The target is an acetyltransferase from an unclassified Picosynechococcus, and the sequence shown may be only one domain of it. The binder is a nanobody of 122 residues. Both chains are numbered straight along the sequences shown, not by an antibody numbering scheme.

Target sequence: MSQDNTPASAEDLAAAIEELTQYRERLVTEMTDTAKKAKVKKSKMMGVLQPELEKIDNALEALKTQHASSAN

Starting binder sequence: QVQLVESGGGSAQPGGSLRLSCAVSGSLDGLLSVGWFRQAPGKQRELVARISYPLGRTNYADSVKGRFTISRDNGWNTVYLQSNSLKPEDSAVYYCNVMLFLPSRGQVFDYWGQGTQVTVSS

Predicted complex (target, then binder):
């Protein structure tokens, strides 16, 4: 077992959730603004972002699941 | 796998400073945060400082706010803790920590270094 005897706390998980949530919102906002300035459809620009958003959403799901399990 | 090696520990006088370094090797895919924890004899390991990936938000324990500064290089391969205005109560083993999300496992994992001793004389 390579696990440590001090697992991530609920506070540590909550901080990661907050960081990734804010980062996700920033990516979407910045891409939306870029599409508007370039006069490109938002859906086309969001398609460029989709692989990164998927990675973020997968990490958020895992973090939230682990956070819920540690909430006592 | 990620490997962490701490350095920069040692002895200091009260009011002194130490700069801790953590060399991070291996894949950082899925990086969520890097941080420093510490453990004094008879106490639980506690968070000292964390910097969250990718925006670089920092969190500090109340006991070190204004005295300690966490930082990292551009590649997140070295993590530093600048520890100023040291007090005897800062004496502990300091551990580097990395938190990763591994997509293949769908889980978040913590990785720890071996620790470096910081001793502040009373």
């Amino acid at each position: 077992m390579s696990q440590d005897n001090t697992p991530a706390s609920a506070e540590d998980l909550a901080a990661a959730i907050e960081e990734l949530t804010q980062y996700r919102e920033r990516l979407v906002t910045e891409m939306t603004d870029t599409a508007k300035k370039a006069k490109v459809k938002k859906s086309k620009m969001m398609g460029v972002l989709q692989p990164e958003l998927e990675k973020i959403d997968n990490a958020l799901e895992a973090l939230k699941t682990q956070h819920a399990s540690s909430a006592n | 796998q990620v490997q962490l090696v701490e350095s920069g520990g040692g002895s200091a006088q009260p009011g002194g400073s130490l700069r801790l370094s953590c060399a991070v090797s291996g894949s950082l895919d899925g990086l969520l945060s890097v941080g420093w924890f510490r453990q004094a004899p008879g106490k639980q390991r506690e968070l000292v400082a964390r910097i969250s990936y990718p925006l670089g938000r920092t969190n500090y324990a109340d006991s070190v706010k204004g005295r300690f500064t966490i930082s990292r290089d551009n590649g997140w391969n070295t993590v530093y803790l600048q520890s100023n205005s040291l007090k005897p109560e800062d004496s502990a083993v300091y551990y580097c920590n990395v938190m990763l999300f591994l997509p293949s496992r769908g889980q978040v994992f913590d990785y720890w270094g071996q620790g470096t001793q910081v001793t502040v004389s009373s």

The nanobody sits on a mostly helical face of the target. One helix offers acidic residues (D12, E18, E19) alongside small or greasy ones (A15, A16, L20), with Y23 and R26 further along. A second helix adds N58, A59, A62, L63 and Q66, and a short strand with its flanking loops (Q3 to S9) forms one edge. In the starting model, binder R50 and R57 paired with target D12 and E18, L55 lay over E19, Q22, Y23 and R26, and F101 rested on N58, A59 and A62. Nothing here was measured: the structures and the binding outcomes are all computed predictions.

The first variant carried L55F, in CDR2. L55 packed against target E19, Q22, Y23 and R26, and its backbone hydrogen-bonded to E19. Were the binder to take on L55F, the predicted result would be a loss of binding. The model gave no dependable placement for F55, so its contacts can't be read. Perhaps the bulkier aromatic ring suited this spot less well than leucine. The baseline stayed as it was.

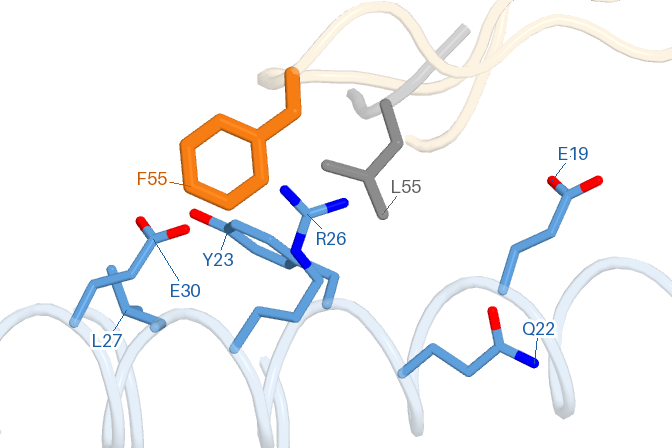
L55F, with the old side chain in gray, the new one in orange and target residues, including E19, Q22, Y23 and R26, in blue. Throughout, dashed lines are the polar contacts of just the one model drawn; a bond that most other predictions lack is treated as absent in the text.

Next came L32Y, in CDR1, where the leucine touched target L20 and L63. Computed for L32Y: weaker binding to the target. Y32 could not be placed with confidence either. A plausible reason is that tyrosine brings a larger side chain and a polar hydroxyl to a greasy contact. L32 was kept.

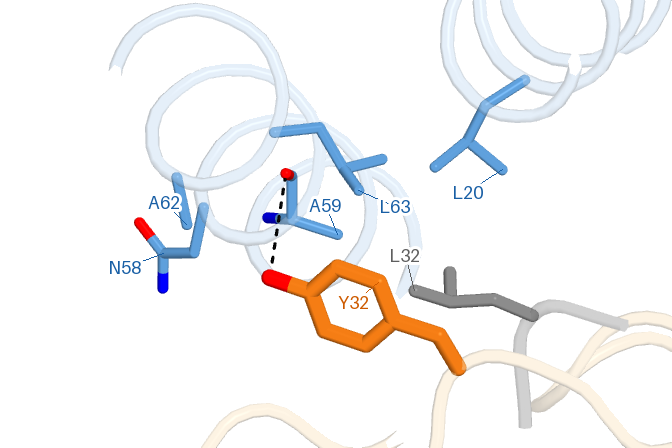
L32Y near target L20, A59, A62 and L63.

The next variant joined Y53A, in CDR2, with Q107F, in CDR3. Y53 only grazed target E19 and L20, and Q107 made slight contact with Q66. Following Y53A/Q107F, the binder–target complex showed improved binding by prediction. F107 now packed on P7 and Q66, while A53 had no lasting contact. Elsewhere S52 gained a hydrogen bond to E19, but R50 lost its packing on D12 and G56 its backbone hydrogen bond to E19. The larger nonpolar surface of F107 may have helped, though this pair could not show which edit mattered. Both became part of the baseline.

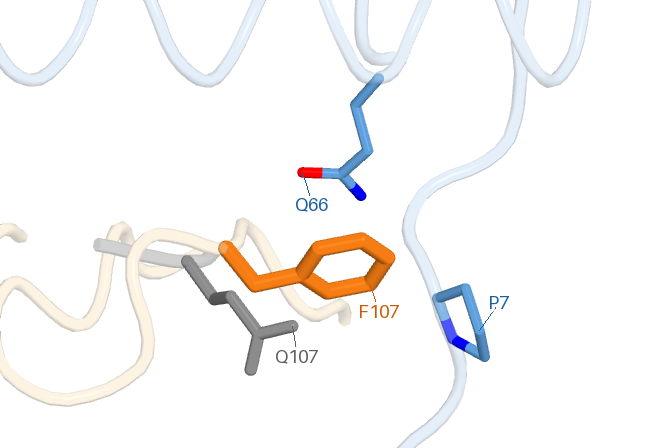
Q107F beside target P7 and Q66.

F107Q then put the glutamine back while leaving A53 in place. In the baseline, F107 packed on target P7 and Q66. Binding to the target was what was examined for the F107Q variant, and the predicted result was a loss relative to the baseline. Q107 had no reliable modelled position. This single edit separates the earlier pair in part: with A53 present, the predictions preferred phenylalanine to glutamine, probably for its greasier surface. F107 stayed.

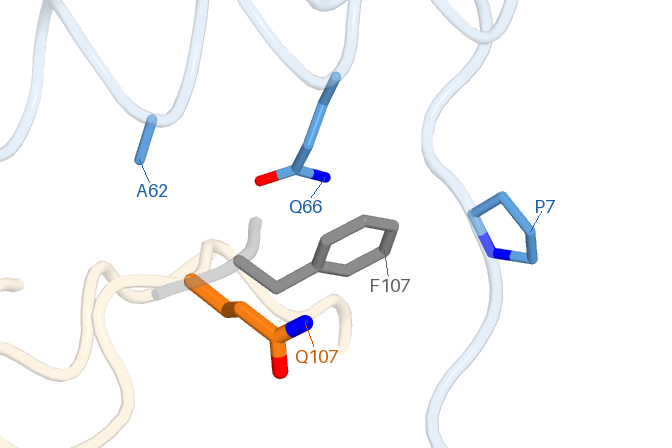
F107Q, with target P7, A62 and Q66 drawn.

S52L changed a CDR2 serine that packed on target E19 and hydrogen-bonded to it. The predicted consequence of S52L was greatly strengthened binding. L52 packed on A15 as well as E19, L32 now reached A16 and L20, and G56 regained its backbone hydrogen bond to E19. In exchange, P54 left L20 and R57 gave up a hydrogen bond to Q22. The likely gain was a nonpolar side chain set against an alanine, in place of a small polar one. L52 joined the baseline.

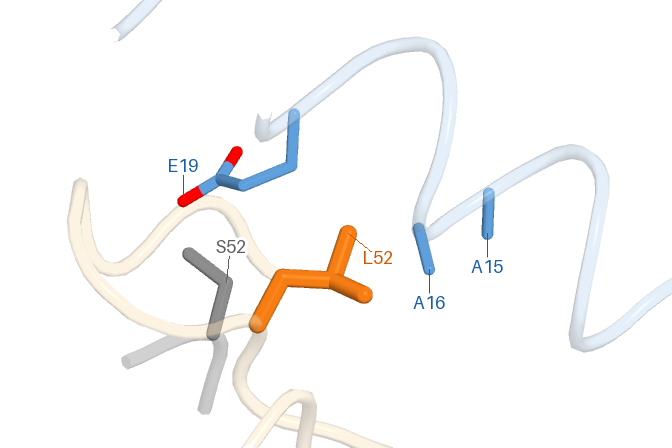
S52L near target A15, A16 and E19.

L52Y/R57P altered two CDR2 positions. L52 packed on target A15 and E19, while R57 packed on E18 and E19 and formed salt bridges with both. Applied to the baseline, L52Y/R57P strongly disfavored binding in the prediction. Neither new residue had a trustworthy pose. Proline cannot carry arginine's positive charge, so lost pairing with the two glutamates is a reasonable suspect, but the share owed to Y52 is unknown. Neither edit was kept.

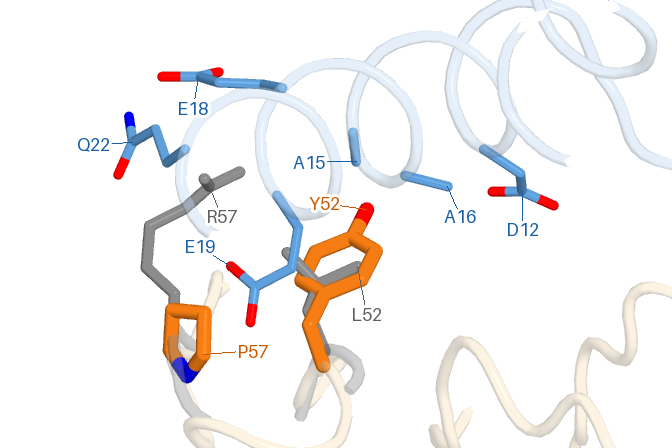
L52Y/R57P laid onto the earlier design's pose, with target A15, E18, E19 and Q22 among the residues drawn.

F109W changed a CDR3 phenylalanine that packed on target N5. Were the binder to take on F109W, the predicted result would be essentially no change in binding. W109 spread over N5, T6 and P7, and binder M99 picked up A16. The contacts don't explain why this wider coverage brought no predicted benefit. The baseline kept F109.

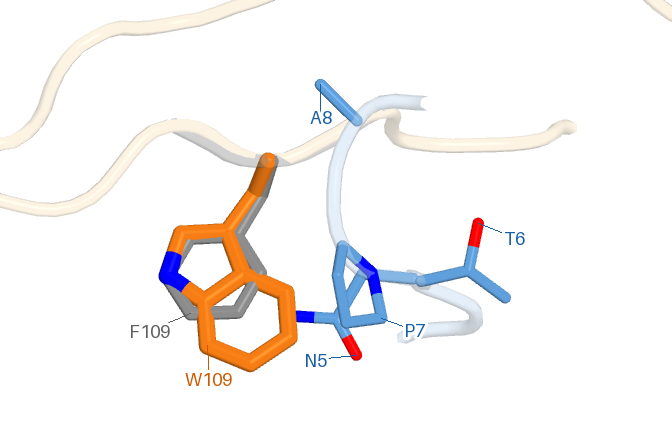
F109W near target N5, T6, P7 and A8.

L52T/F107Q touched two loops at once. L52 packed on target A15 and E19, and F107 on P7 and Q66. Computed for L52T/F107Q: much weaker binding to the target. No confident placement came back for either residue. Both edits replaced a large nonpolar side chain with a more polar one, which probably cost greasy contact. F107Q had already looked unfavorable alone, but how much T52 added can't be told. Both were dropped.

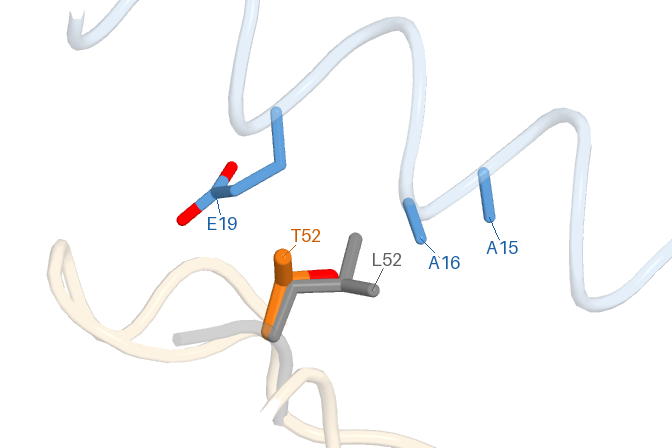
L52T laid onto the earlier design's pose, with target A15, A16 and E19.

L32F/P54K paired a CDR1 edit with a CDR2 edit. L32 packed on target A16 and L20, and P54 on Y23. Following L32F/P54K, the complex showed badly impaired binding by prediction. F32 touched A16, L20 and L63, and K54 touched E19, L20 and Y23 with a backbone hydrogen bond to E19. Yet R57 lost its salt bridges to E18 and E19, keeping company with Q22 through a hydrogen bond instead. That lost charge pairing may outweigh the added packing, though the edits can't be judged separately. The baseline was unchanged.

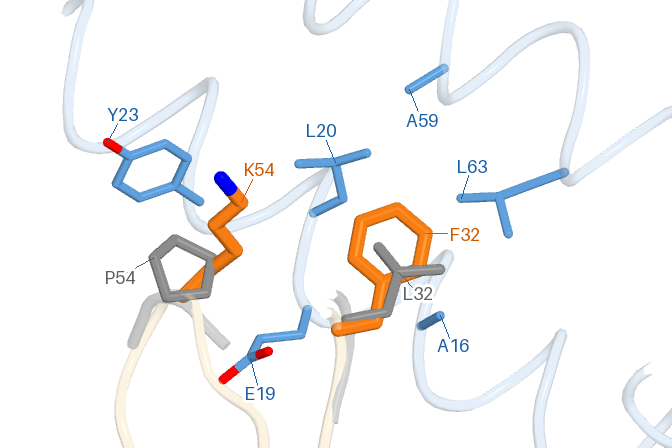
L32F/P54K, with target A16, E19, L20, Y23 and L63 among the residues drawn.

L32V tested the CDR1 position alone, where leucine packed on target A16 and L20. Binding to the target was again what was examined, and for the L32V variant the predicted result was a large loss relative to the baseline. V32 had no dependable pose. Valine is just as nonpolar but shorter, so it may fill the space against the helices less fully. L32 remained.

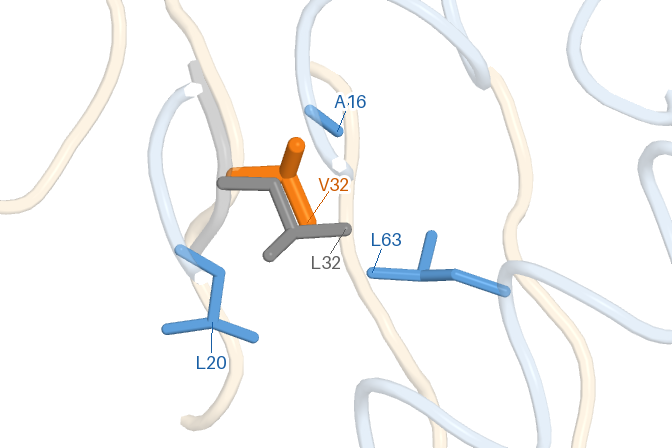
L32V beside target A16, L20 and L63.

F101Y/G106T made two CDR3 edits. F101 packed on target N58, A59 and A62, while G106 merely brushed A62. The predicted consequence of F101Y/G106T was strengthened binding. Y101 packed on A59, A62 and L63, letting go of N58, and T106 still only brushed A62. Tyrosine keeps the aromatic ring and adds a polar hydroxyl, which may be useful at this spot, but the pair leaves the credit unassigned. Both edits entered the baseline.

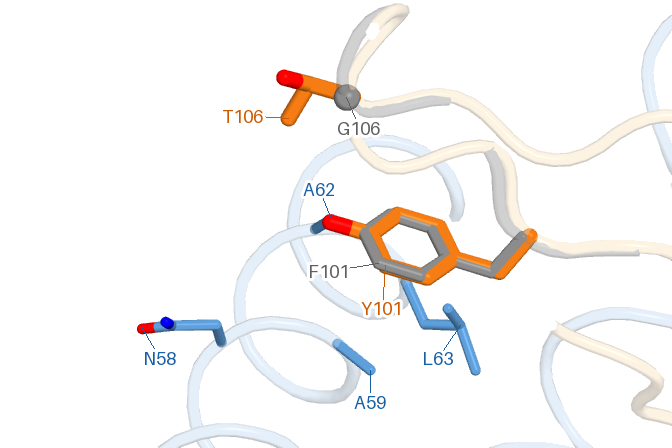
F101Y/G106T near target N58, A59, A62 and L63.

L52T/P54L altered two CDR2 neighbors. L52 packed on target A15 and E19, and P54 on Y23. Applied to the baseline, L52T/P54L disfavored binding in the prediction. T52 hydrogen-bonded to E19 and packed on it but no longer reached A15. L54 covered E19 and Y23. Meanwhile L32 came away from A16 and L20, and G56 lost its backbone hydrogen bond to E19. Reduced greasy contact is the likeliest cause, with the two edits inseparable. L52 and P54 stayed.

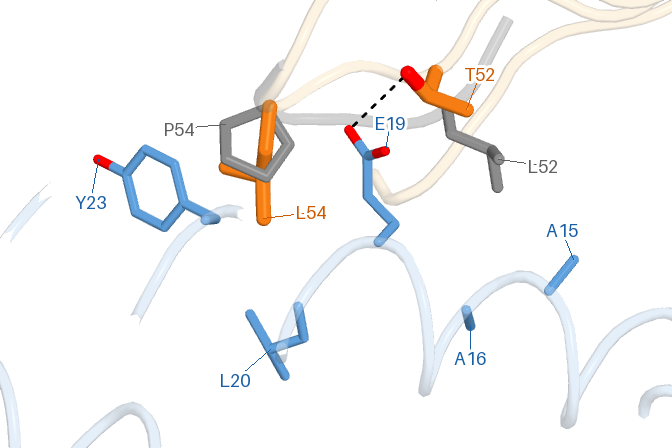
L52T/P54L, with target A15, A16, E19, L20 and Y23.

L102V/V108I swapped nonpolar residues in CDR3. L102 had no lasting target contact. V108 packed on target A8, L13 and L63, and its backbone hydrogen-bonded to A8 and Q66. Were the binder to take on L102V/V108I, the predicted result would be roughly unchanged binding. I108 kept both hydrogen bonds and added packing on A62 and Q66, while Y101 lost L63. Such close similarity in size and greasiness fits a neutral result. Neither edit was adopted.

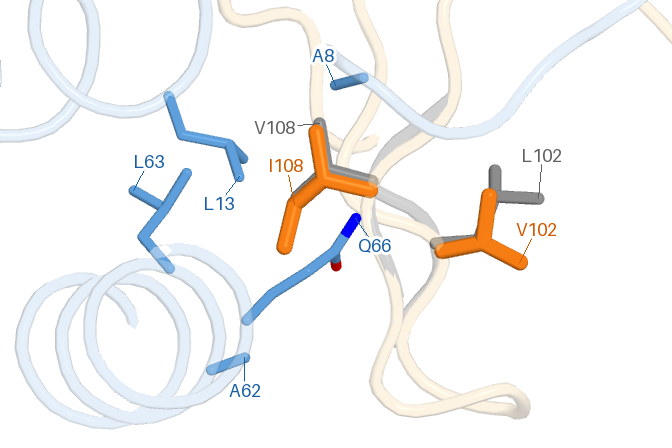
L102V/V108I, with target A8, L13, A62, L63 and Q66.

R57Y/T106N combined a CDR2 edit with a CDR3 one. R57 packed on target E18, E19 and Q22 and held salt bridges to both glutamates; T106 just grazed A62. Computed for R57Y/T106N: far weaker binding to the target. The modelled binder shifted. Y57 packed on Y23, R26 and E30 and hydrogen-bonded to E30, R50 traded its salt bridge with D12 for one with E19, and L52 left A15 for Y23. N106 touched N58 and A62 only lightly. Tyrosine's lack of charge probably mattered, but this variant alone can't settle it. The baseline held.

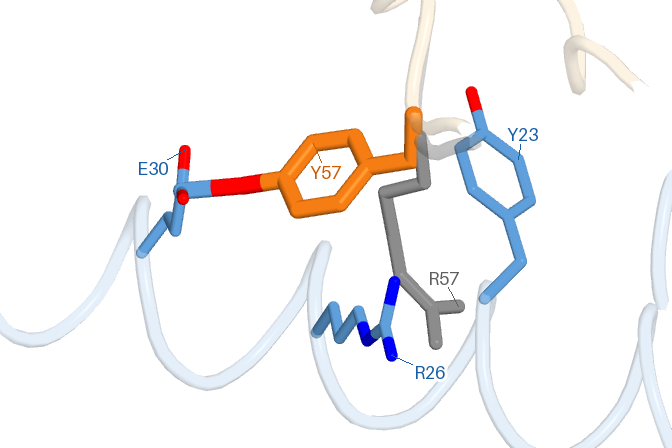
R57Y, with the old binder laid onto the new pose and target Y23, R26 and E30 drawn.

R50S replaced the CDR2 arginine that packed on target D12 and formed a salt bridge with it. Following R50S, the complex showed severely impaired binding by prediction. S50 had no confident position. Serine is short and uncharged, so it can't replace the salt bridge, and that is the likely reason. R50 was retained.

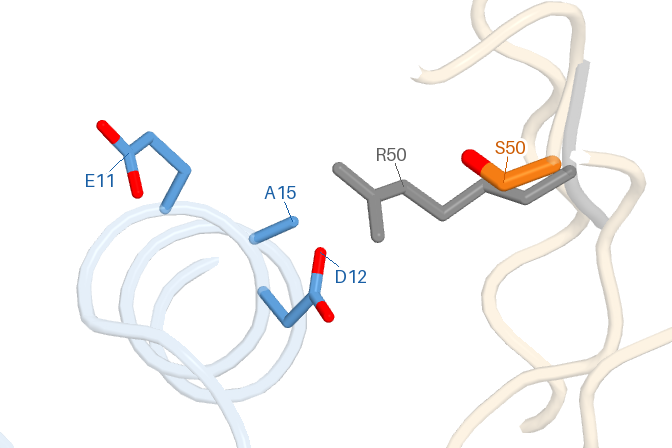
R50S laid onto the earlier design's pose, with target E11, D12 and A15.

Y101R/Y111G changed two CDR3 tyrosines. Y101 packed on target A59, A62 and L63, and Y111 on N5. Binding to the target was examined for the Y101R/Y111G variant, and the predicted result was a large loss relative to the baseline. Neither residue could be placed reliably. Arginine brings charge to a nonpolar patch and glycine has no side chain to offer N5; either may have contributed. Both tyrosines stayed.

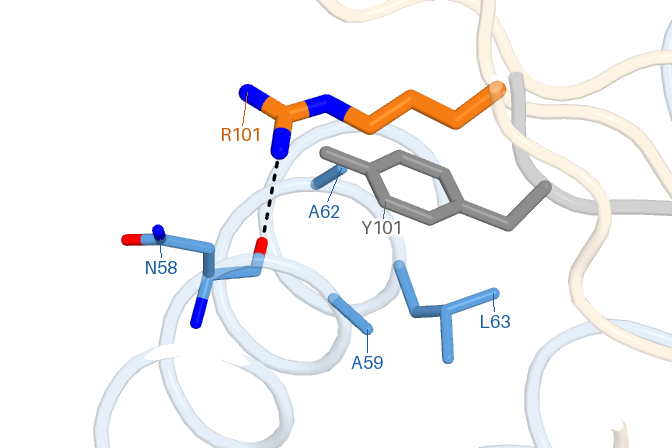
Y101R near target N58, A59, A62 and L63.

L55F/F107I brought back the phenylalanine at 55 alongside a new CDR3 edit. L55 packed on target E19, Q22, Y23 and R26, with its backbone hydrogen-bonded to E19, and F107 packed on P7 and Q66. The predicted consequence of L55F/F107I was greatly weakened binding. Both new residues lacked a dependable pose. L55F had looked unfavorable alone; isoleucine's lack of an aromatic ring may have added to the loss, but its share is unknown. The baseline was unaltered.

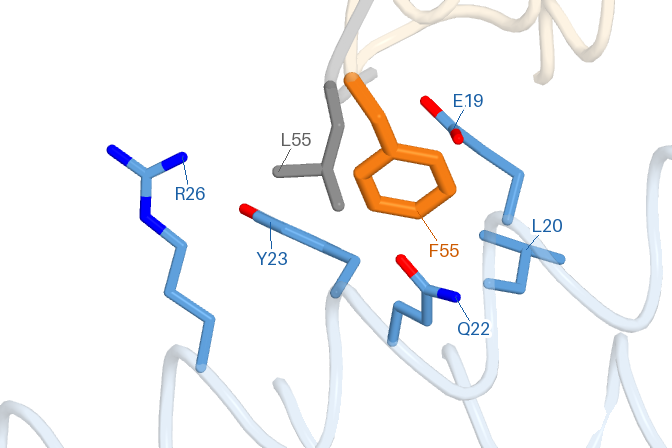
L55F laid onto the earlier design's pose, with target E19, L20, Q22, Y23 and R26.

R57Y was then tried with T106 left in place. R57 still packed on target E18, E19 and Q22 and paired with both glutamates. Applied to the baseline, R57Y strongly disfavored binding in the prediction. Y57 had no confident pose this time. The single edit shows that replacing arginine was enough for a large predicted loss, most likely because tyrosine can't form the salt bridges. R57 stayed.

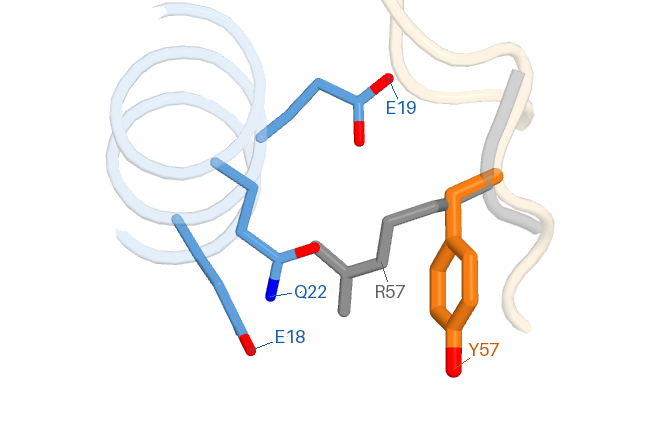
R57Y laid onto the earlier design's pose, with target E18, E19 and Q22.

The best design overall was therefore the starting nanobody with S52L, Y53A, F101Y, G106T and Q107F, predicted to bind far better than the start.

Final binder sequence: QVQLVESGGGSAQPGGSLRLSCAVSGSLDGLLSVGWFRQAPGKQRELVARILAPLGRTNYADSVKGRFTISRDNGWNTVYLQSNSLKPEDSAVYYCNVMLYLPSRTFVFDYWGQGTQVTVSS

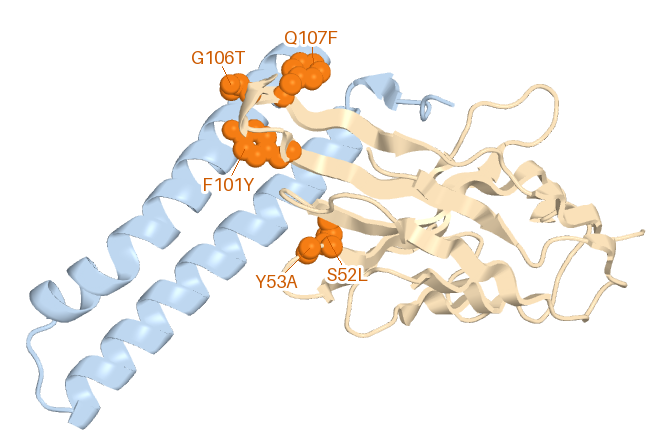
The whole final complex, with the target in pale blue, the binder in pale orange and the side chains that differ from the start as orange spheres.

For this target, the predictions favor a binder that answers the acidic helix with positive charge and its greasy neighbors with well-sized nonpolar side chains. Keep arginine at 50 for D12 and at 57 for E18 and E19; the single edits R50S and R57Y each carried a large predicted penalty. Keep leucine at 32, where valine and tyrosine each looked worse alone, and at 55, where phenylalanine did. At 52, leucine beside A15 and E19 was strongly preferred to serine; threonine and tyrosine appeared only in losing combinations.

In CDR3, the predictions favor phenylalanine at 107 over glutamine, against P7 and Q66; isoleucine was never tested alone. An aromatic residue at 101 suits A59, A62 and L63. Tyrosine's edge over phenylalanine there came together with G106T, and arginine's failure with Y111G, so both lessons are tentative. Positions 108 and 109 tolerated similar nonpolar or aromatic replacements without clear gain. The separate value of Y53A is unresolved, as is that of any change at P54.

What to avoid is removing the positive charges facing D12, E18 and E19, or trading the well-fitted leucines for other shapes merely to add contacts. Broader packing did not reliably bring better predicted binding.